Student: How does a binder grip a site where an exposed strand edge, with backbone groups available for hydrogen bonding, lies between helices rich in charged and polar side chains? That is the problem this O-methyltransferase from Francisellaceae poses for a nanobody.

The target is: MSIKSLFKSSSLDDYIDTNSVKLDVIAQQLFNKAKNDELSHMLSSPNQLQLLSLLLKIINVKRVLEIGVFRGFSTLVMAQALADDATIEACDIGYEYLKPYEHFWQQAKVEHKINLNIAPALETLDRFLQQQLKFDFVYIDADKPNYINYYEKALALMDSGGLIAIDNVLWSGRVADKSNNEVNTLVIRQLNNLIHDDKRVDACIIPIGDGINLLRKR

The starting nanobody is: EVQLLESGGGLVQPGGSLRLSCAASGRTSSIRETGWFRQAPGKGREFVATIEWGRDRPYYGDSVKGRFTISRDNSKNTAYLQMNSLRAEDTAVYYCAANARYKSEYGINIREYYWGQGTQVTVSS

In silico complex, binder last:
């Protein structure tokens, strides 16, 4: 047996999706519409969201912070995993990508769990800090140049034991390509290194989708 | 969907007074609060004052309390910042901001923040 992970043919990806992912009808309809729309490469992986759904249930999450909403797929899946009295504070700079999709949240009867904050996310996070809000779970899937700022503010918005999931931490493999010097690649490498050395957290990079750096605040 | 238009900035001597206006247009029924922030060169935005719509209850930053007064004219959807006893350290670009809250047609709670373009206030001999 090899200590190296098995990575990935498209047939293995298909097998995993077939045996792992179970979206309800409404989440499947949202995913199908968004997959056939412009910018479909920005969608969260259903398999990653299945993992997040499981984690939300395991730790009985009551307050979610989501940084990056886009078309609301991850928001829908997380909201469906939460108890009826739990909430998501969802942050995005714009509403235009979500607006044609927001009816799926109502159809799934989860709209009452969601507060949508339309502003630059760092401003919204500073407002939450001023209000002394705390979150049990933070999902970061937004503009990469701000990822380190989002990470630091997320830790400040969290008590010990909370989870942070950071999406796109492998950046289509570019993080391992020593010749790649794109701004997003550099920021993601810097963030991953920062987290590895950060004594405030326990962390693990999970190689599903475009990679999740999953961490728990000590 | 909310537009904010500031006016009233300019050059004034120390100890002088200036009155800023912020006119709101568009979906003004969703506005819950209007306020002023300022930014001096090389510094972050500093809270100056806010006023709750409905109650007309003001709040002030420590650096301006007692010198500045925020008020509102409900009939004009306009907030005013009366700035008295101006000092050199009050020199900044002053931004109007509004906090709007509403429900979408699908019942989603929406919270939006709007900013004006800013108006320059310069306190100088």
């Amino acid at each position: 047996m090899s200590i190296k992970s098995l990575f990935k043919s498209s047939s293995l990806d298909d097998y995993i999706d077939t045996n792992s992912v179970k979206l309800d009808v409404i989440a499947q309809q949202l995913f199908n519409k968004a997959k056939n729309d412009e910018l479909s490469h920005m969608l969260s992986s259903p398999n990653q969201l299945q993992l997040l759904s499981l984690l939300l249930k395991i730790i009985n999450v009551k307050r979610v912070l989501e940084i990056g909403v886009f078309r609301g797929f991850s928001t829908l899946v997380m909201a469906q995993a939460l108890a009826d009295d739990a909430t998501i504070e969802a942050c995005d700079i714009g509403y235009e990508y979500l607006k044609p999709y927001e009816h799926f949240w109502q159809q799934a009867k989860v709209e009452h769990k969601i507060n949508l904050n339309i502003a630059p996310a760092l401003e919204t996070l500073d407002r939450f800090l001023q209000q002394q809000l705390k979150f049990d779970f933070v999902y970061i899937d937004a503009d990469k140049p701000n990822y380190i700022n989002y990470y630091e503010k997320a830790l400040a918005l969290m008590d010990s034991g909370g989870l942070i999931a950071i999406d796109n931490v492998l950046w289509s493999g570019r993080v391992a390509d020593k010749s790649n010097n794109e701004v997003n690649t550099l920021v993601i490498r810097q963030l991953n290194n920062l987290i590895h050395d950060d004594k405030r957290v326990d962390a693990c990079i999970i190689p599903i989708g475009d990679g999740i750096n999953l961490l728990r605040k000590r | 969907e909310v537009q904010l238009l500031e006016s009233g900035g300019g050059l004034v001597q120390p100890g002088g007074s200036l009155r800023l206006s912020c006119a709101a247009s568009g979906r003004t029924s969703s506005i819950r609060e209007t306020g002023w922030f300022r930014q001096a060169p090389g510094k972050g935005r500093e809270f100056v004052a806010t006023i709750e719509w409905g109650r007309d209850r003001p709040y002030y930053g420590d650096s301006v309390k007692g010198r500045f007064t925020i008020s509102r004219d409900n009939s004009k959807n306009t907030a005013y910042l009366q700035m008295n006893s101006l000092r050199a350290e009050d020199t900044a670009v002053y931004y109007c901001a509004a906090n709007a809250r509403y429900k979408s047609e699908y019942g989603i709670n929406i919270r939006e923040y709007y900013w004006g373009q800013g108006t320059q206030v310069t306190v100088s001999s």

Tutor: The structures and binding effects we discuss, however plausible, are predictions rather than measurements. Numbering runs sequentially along each chain, not by an antibody scheme. Each trial is compared with the baseline, the best design so far.

Student: The first trial is S104D+N109V, in CDR3. Ser104 hydrogen-bonds to target Glu102, while Asn109 bonds to target Asn115 and the Leu116 backbone. Could these substitutions weaken the interaction?

Tutor: Yes, they are predicted to weaken it greatly. No reliable binding pose emerges. Aspartate may repel target Glu102, and valine has no side-chain hydrogen bond to offer, but their effects cannot be separated.

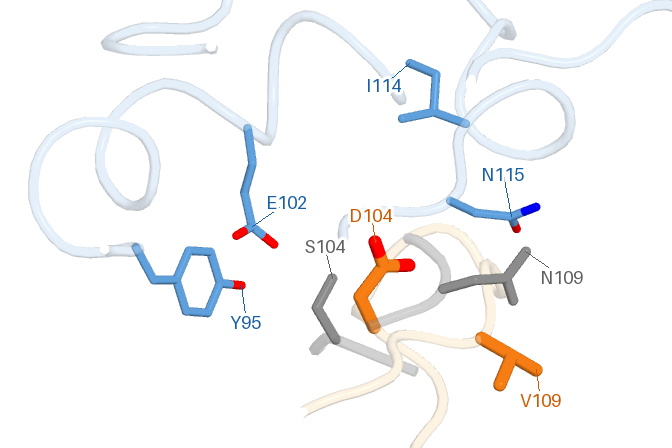
N109V+S104D overlaid on the baseline pose near target Tyr95, Glu102, Ile114 and Asn115, with old side chains gray, new ones orange and target residues blue. Throughout, dashed lines are the polar contacts of just the one model drawn; the text goes by what most predictions agree on, which may be fewer bonds.

Student: Take S104R+Y106Q+I110Y+R111V. Besides Ser104's bond, Tyr106 rests against target Glu102, His103 and Gln106, and Ile110 against target Leu116. Arg111 lies along the target strand and forms a salt bridge with target Glu89. How would you characterise the outcome?

Tutor: Severely impaired binding, by prediction. The nanobody cannot be placed with confidence, so new contacts are unknown. Reshaping so many contacting side chains may spoil the loop's fit.

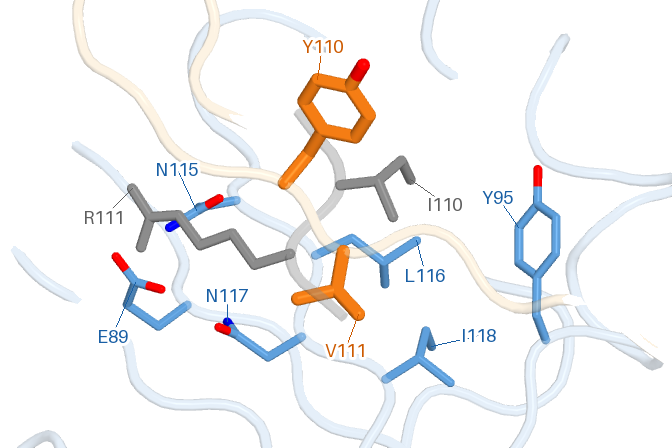
R111V+I110Y, with target Glu89, Tyr95 and Asn115 through Ile118.

Student: In N99T+Y106K+I110L+Y113N, Asn99 only grazes target Arg127. Tyr113 contacts target Ala119 and Arg127 and bonds to the Ile118 backbone. What is your best estimate: is binding strengthened, weakened or preserved?

Tutor: Preserved, by this estimate, so the baseline stays. Thr99 bonds to target Arg127, Leu110 adds target Tyr95, and Asn113 keeps only target Ala119. Lys106 retains the tyrosine's contacts, perhaps through its long hydrocarbon stem. Gains and losses may cancel.

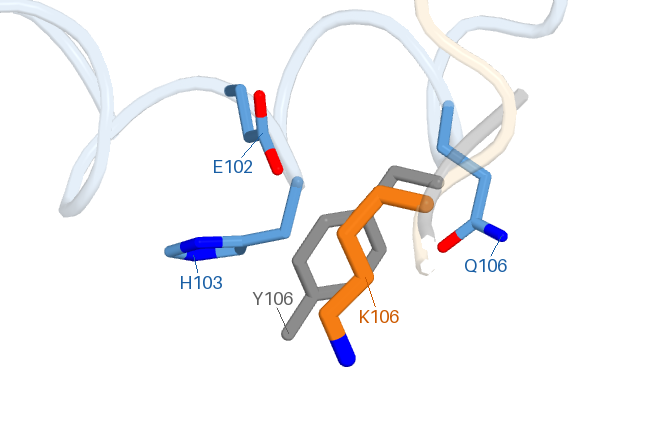
Y106K, with target Glu102, His103 and Gln106.

Student: Y106V+G107P changes that helix-facing tyrosine and a glycine that brushes target Glu111. Is it expected to enhance or reduce affinity?

Tutor: It is expected to reduce it sharply, leaving no dependable pose. Proline restricts the backbone and valine branches close to it, so the loop may be unable to adopt its binding shape.

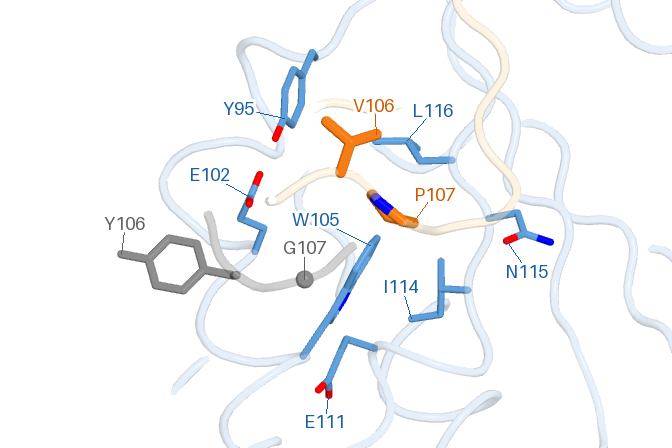
Y106V+G107P overlaid on the baseline pose, near target Glu102, Trp105, Glu111 and Ile114.

Student: Now I108N+R111S. Ile108 sits against target Glu102, Trp105 and Glu111. Arg111, besides its salt bridge, covers target Asn115 and Asn117. What's the verdict?

Tutor: Unfavorable: weaker predicted binding. Asn108 keeps its neighbours and adds a bond to the target Glu111 backbone. Ser111 retains backbone bonds with target Leu116 and Ile118 but loses the salt bridge and packing. That lost coverage is a plausible cause, though burying an amide at binder position 108 may also cost something.

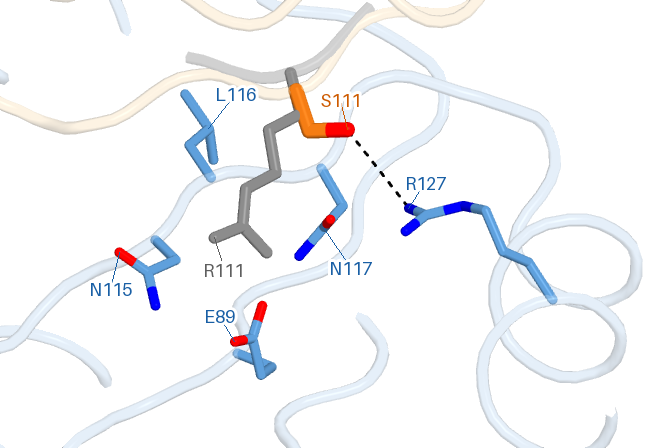
R111S, with target Glu89, Asn115, Leu116, Asn117 and Arg127.

Student: R101L+S104H+R111Q+Y113Q removes Arg101, which sits near the like-charged target Arg127. It also replaces the serine bonded to target Glu102 and the strand-pairing Arg111 and Tyr113. Tighter or looser?

Tutor: Far looser, as modelled, with no trustworthy pose. Any relief of repulsion seems outweighed by the other changes.

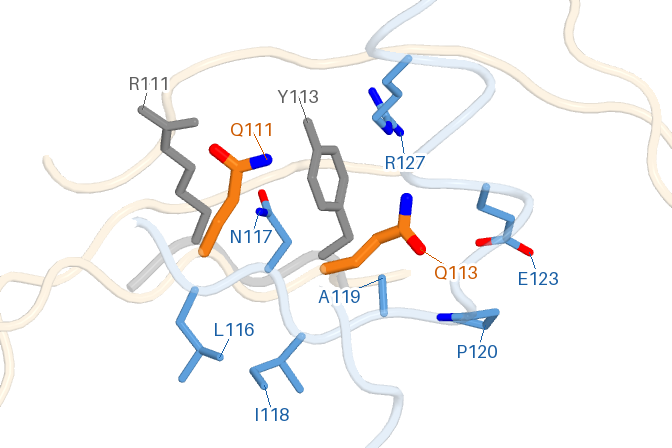
R111Q+Y113Q, with target Leu116 through Pro120, Glu123 and Arg127.

Student: In D56G+E105P+Y106F+R111W, Asp56 of CDR2 has no lasting contact and Glu105 skims target Gln106. Tyr106 and Arg111 face the helix and strand as before. Could this weaken the interaction?

Tutor: Unlikely; predicted binding stays similar, and the baseline stands. Phe106 keeps its helix packing, though the backbone bond to target Gln106 goes. Trp111 keeps the strand pairing and touches target Asn117 without a salt bridge, suggesting that the charge is dispensable.

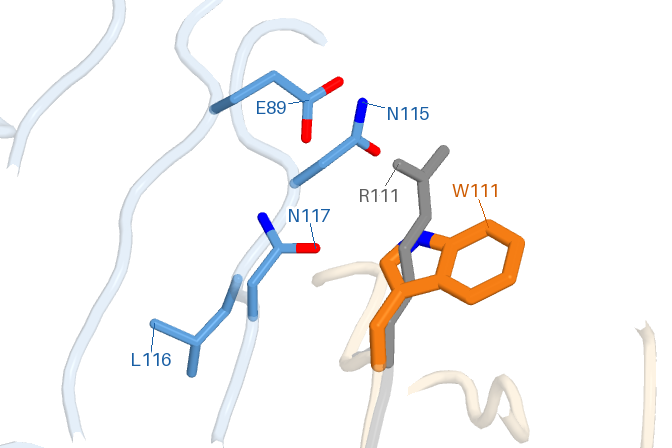
R111W, with target Glu89, Asn115, Leu116 and Asn117.

Student: Characterise E105L+G107I+N109H+I110F. Glu105 and Gly107 make only glancing contacts, whereas Asn109 and Ile110 hold target Asn115 and Leu116.

Tutor: Heavily impaired binding is predicted, and no convincing complex forms. Isoleucine may not suit a backbone shape that glycine allows, or the new rings may crowd the strand.

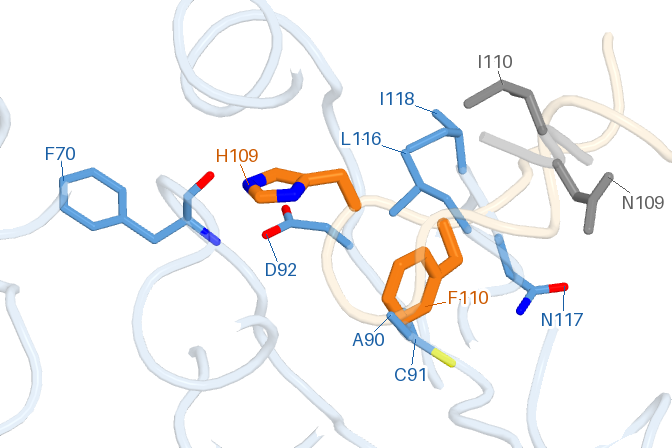
N109H+I110F overlaid on the baseline pose, near target Phe70, Asp92 and Leu116 through Ile118.

Student: What is your estimate for A100V+I108T? Ala100 has no steady contact, and Ile108 lies among target Glu102, Trp105 and Glu111.

Tutor: It strengthens binding, by this estimate, and becomes the baseline. Thr108 hydrogen-bonds to target Glu102 and nestles against target Trp105 and Ile114. Binder Asn109 gains a backbone bond to target Ile114, while binder Tyr113 loses its hydrogen bonds. Threonine's hydroxyl and methyl plausibly suit this partly polar patch, although Val100 could contribute indirectly.

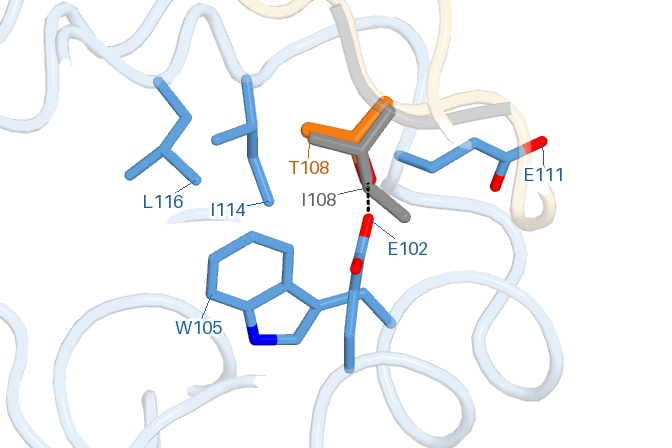
I108T, with target Glu102, Trp105, Glu111, Ile114 and Leu116.

Student: On that baseline, Tyr106 still lies against the target helix, and Tyr113 leans on target Arg127. Is Y106F+Y113A expected to enhance or reduce affinity?

Tutor: Expected to do neither, so it is not kept. Phe106 reproduces the tyrosine's contacts, and Ala113 merely grazes target Ile118 and Ala119. Apparently neither the hydroxyl of binder Tyr106 nor the ring of binder Tyr113 adds much.

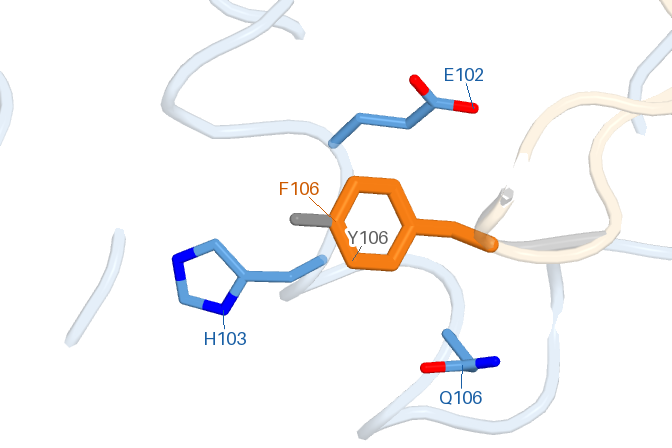
Y106F, with target Glu102, His103 and Gln106.

Student: What's the verdict on N99L+R111F? Asn99 now has no stable contact, while Arg111 still bridges to target Glu89 and covers target Asn115 and Asn117.

Tutor: Favorable: stronger predicted binding, and a new baseline. Leu99 packs against target Arg127. Phe111 gives up the salt bridge but keeps the backbone pairing and covers both asparagines. Binder Glu33 also gains a bond to target Gln131, and binder Ile110 reaches target Tyr95, though the recent bond to target Ile114 goes, as does binder Tyr113's contact with Arg127. Nonpolar groups lying along polar side chains may explain the gain, but neither substitution is tested alone.

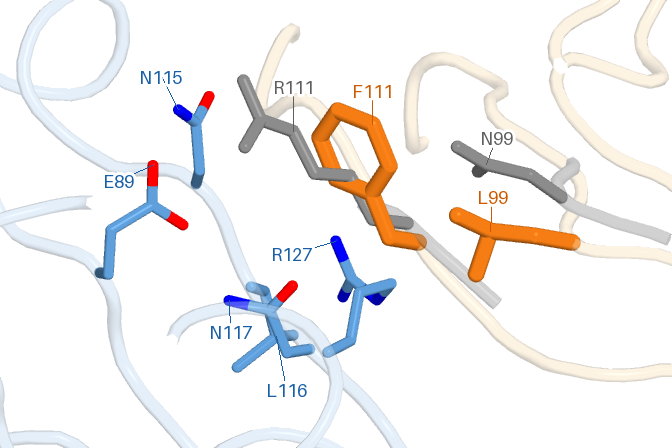
R111F+N99L, with target Glu89, Asn115, Leu116, Asn117 and Arg127.

Student: L99Y+I110V alters the leucine on target Arg127 and the isoleucine on target Tyr95 and Leu116. Tighter or looser?

Tutor: Looser, by prediction. Both new residues keep the same partners, so their contacts alone don't explain it. Elsewhere, binder Glu33 trades its bond to target Gln131 for a salt bridge with target Arg127, and binder Phe47 leaves target Gln130. Tyrosine may nudge that region, or valine may fill its space less well.

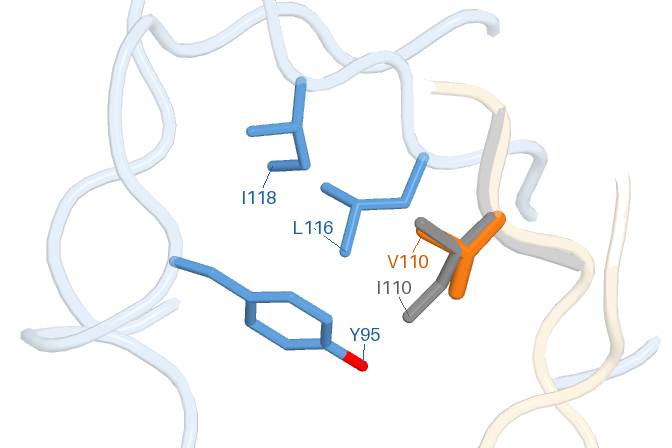
I110V, with target Tyr95, Leu116 and Ile118.

Student: Could D56G+Y102T weaken the interaction? Neither binder residue, in CDR2 and CDR3 respectively, touches the target consistently.

Tutor: Unlikely; modelled binding is about the same, and the baseline is unchanged. The replacements make no steady contact either, which probably explains it.

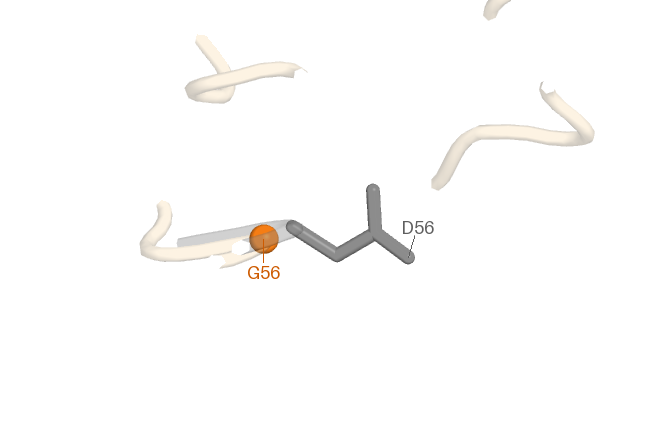
D56G, with no target residue close enough to draw.

Student: How would you characterise T34Q+E52I+R55S+N109R? Thr34 in CDR1 and Glu52 and Arg55 in CDR2 lack steady contacts. Asn109 bonds to target Asn115 and the Leu116 backbone.

Tutor: Improved binding is predicted, and these substitutions are kept. Arg109 preserves those bonds and reaches the backbone of target His112. Ile52 brushes target Gln131, Gln34 and Ser55 find no steady partner, and binder Trp115 settles against target Glu123. Arginine's long reach as a hydrogen-bond donor is an appealing explanation, but the others may share the credit.

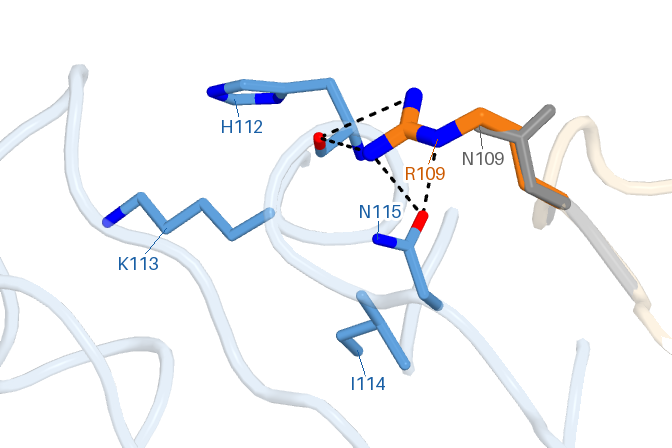
N109R, with target His112, Lys113, Ile114 and Asn115.

Student: Which design is best overall?

Tutor: That one, carrying T34Q+E52I+R55S+N99L+A100V+I108T+N109R+R111F. It is predicted to bind far better than the start, with a confidently modelled interface.

Its sequence is: EVQLLESGGGLVQPGGSLRLSCAASGRTSSIREQGWFRQAPGKGREFVATIIWGSDRPYYGDSVKGRFTISRDNSKNTAYLQMNSLRAEDTAVYYCAALVRYKSEYGTRIFEYYWGQGTQVTVSS

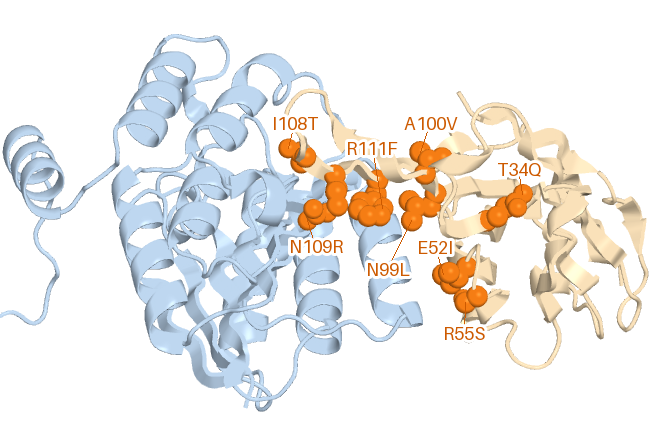
The whole final complex, with the target pale blue, the binder pale orange and side chains that differ from the start as orange spheres.

Student: So what does this target want from a binder?

Tutor: The predictions favor a CDR3 that pairs its backbone with target Leu116 and Ile118 through binder positions 109 and 111. Along that stretch they favor a hydrogen-bond donor such as arginine at 109, isoleucine or leucine at 110, and a side chain large enough to cover the strand at 111, where phenylalanine serves without a charge.

Toward target Glu102, they favor small hydroxyl residues at binder 104 and 108, with a ring or long side chain at 106. On the other flank, binder Leu99 meets target Arg127, while binder Phe37, Phe47, Tyr59 and Trp115 supply aromatic packing against the helix bearing target Glu123, Gln130 and Gln131. Binder positions 56, 102 and 113 appear tolerant.

The predictions argue against replacing binder Ser104 or Gly107, putting an aromatic ring at 110, or using small side chains at 110 or 111. Each of those changes comes alongside other substitutions, so the cautions remain inferences.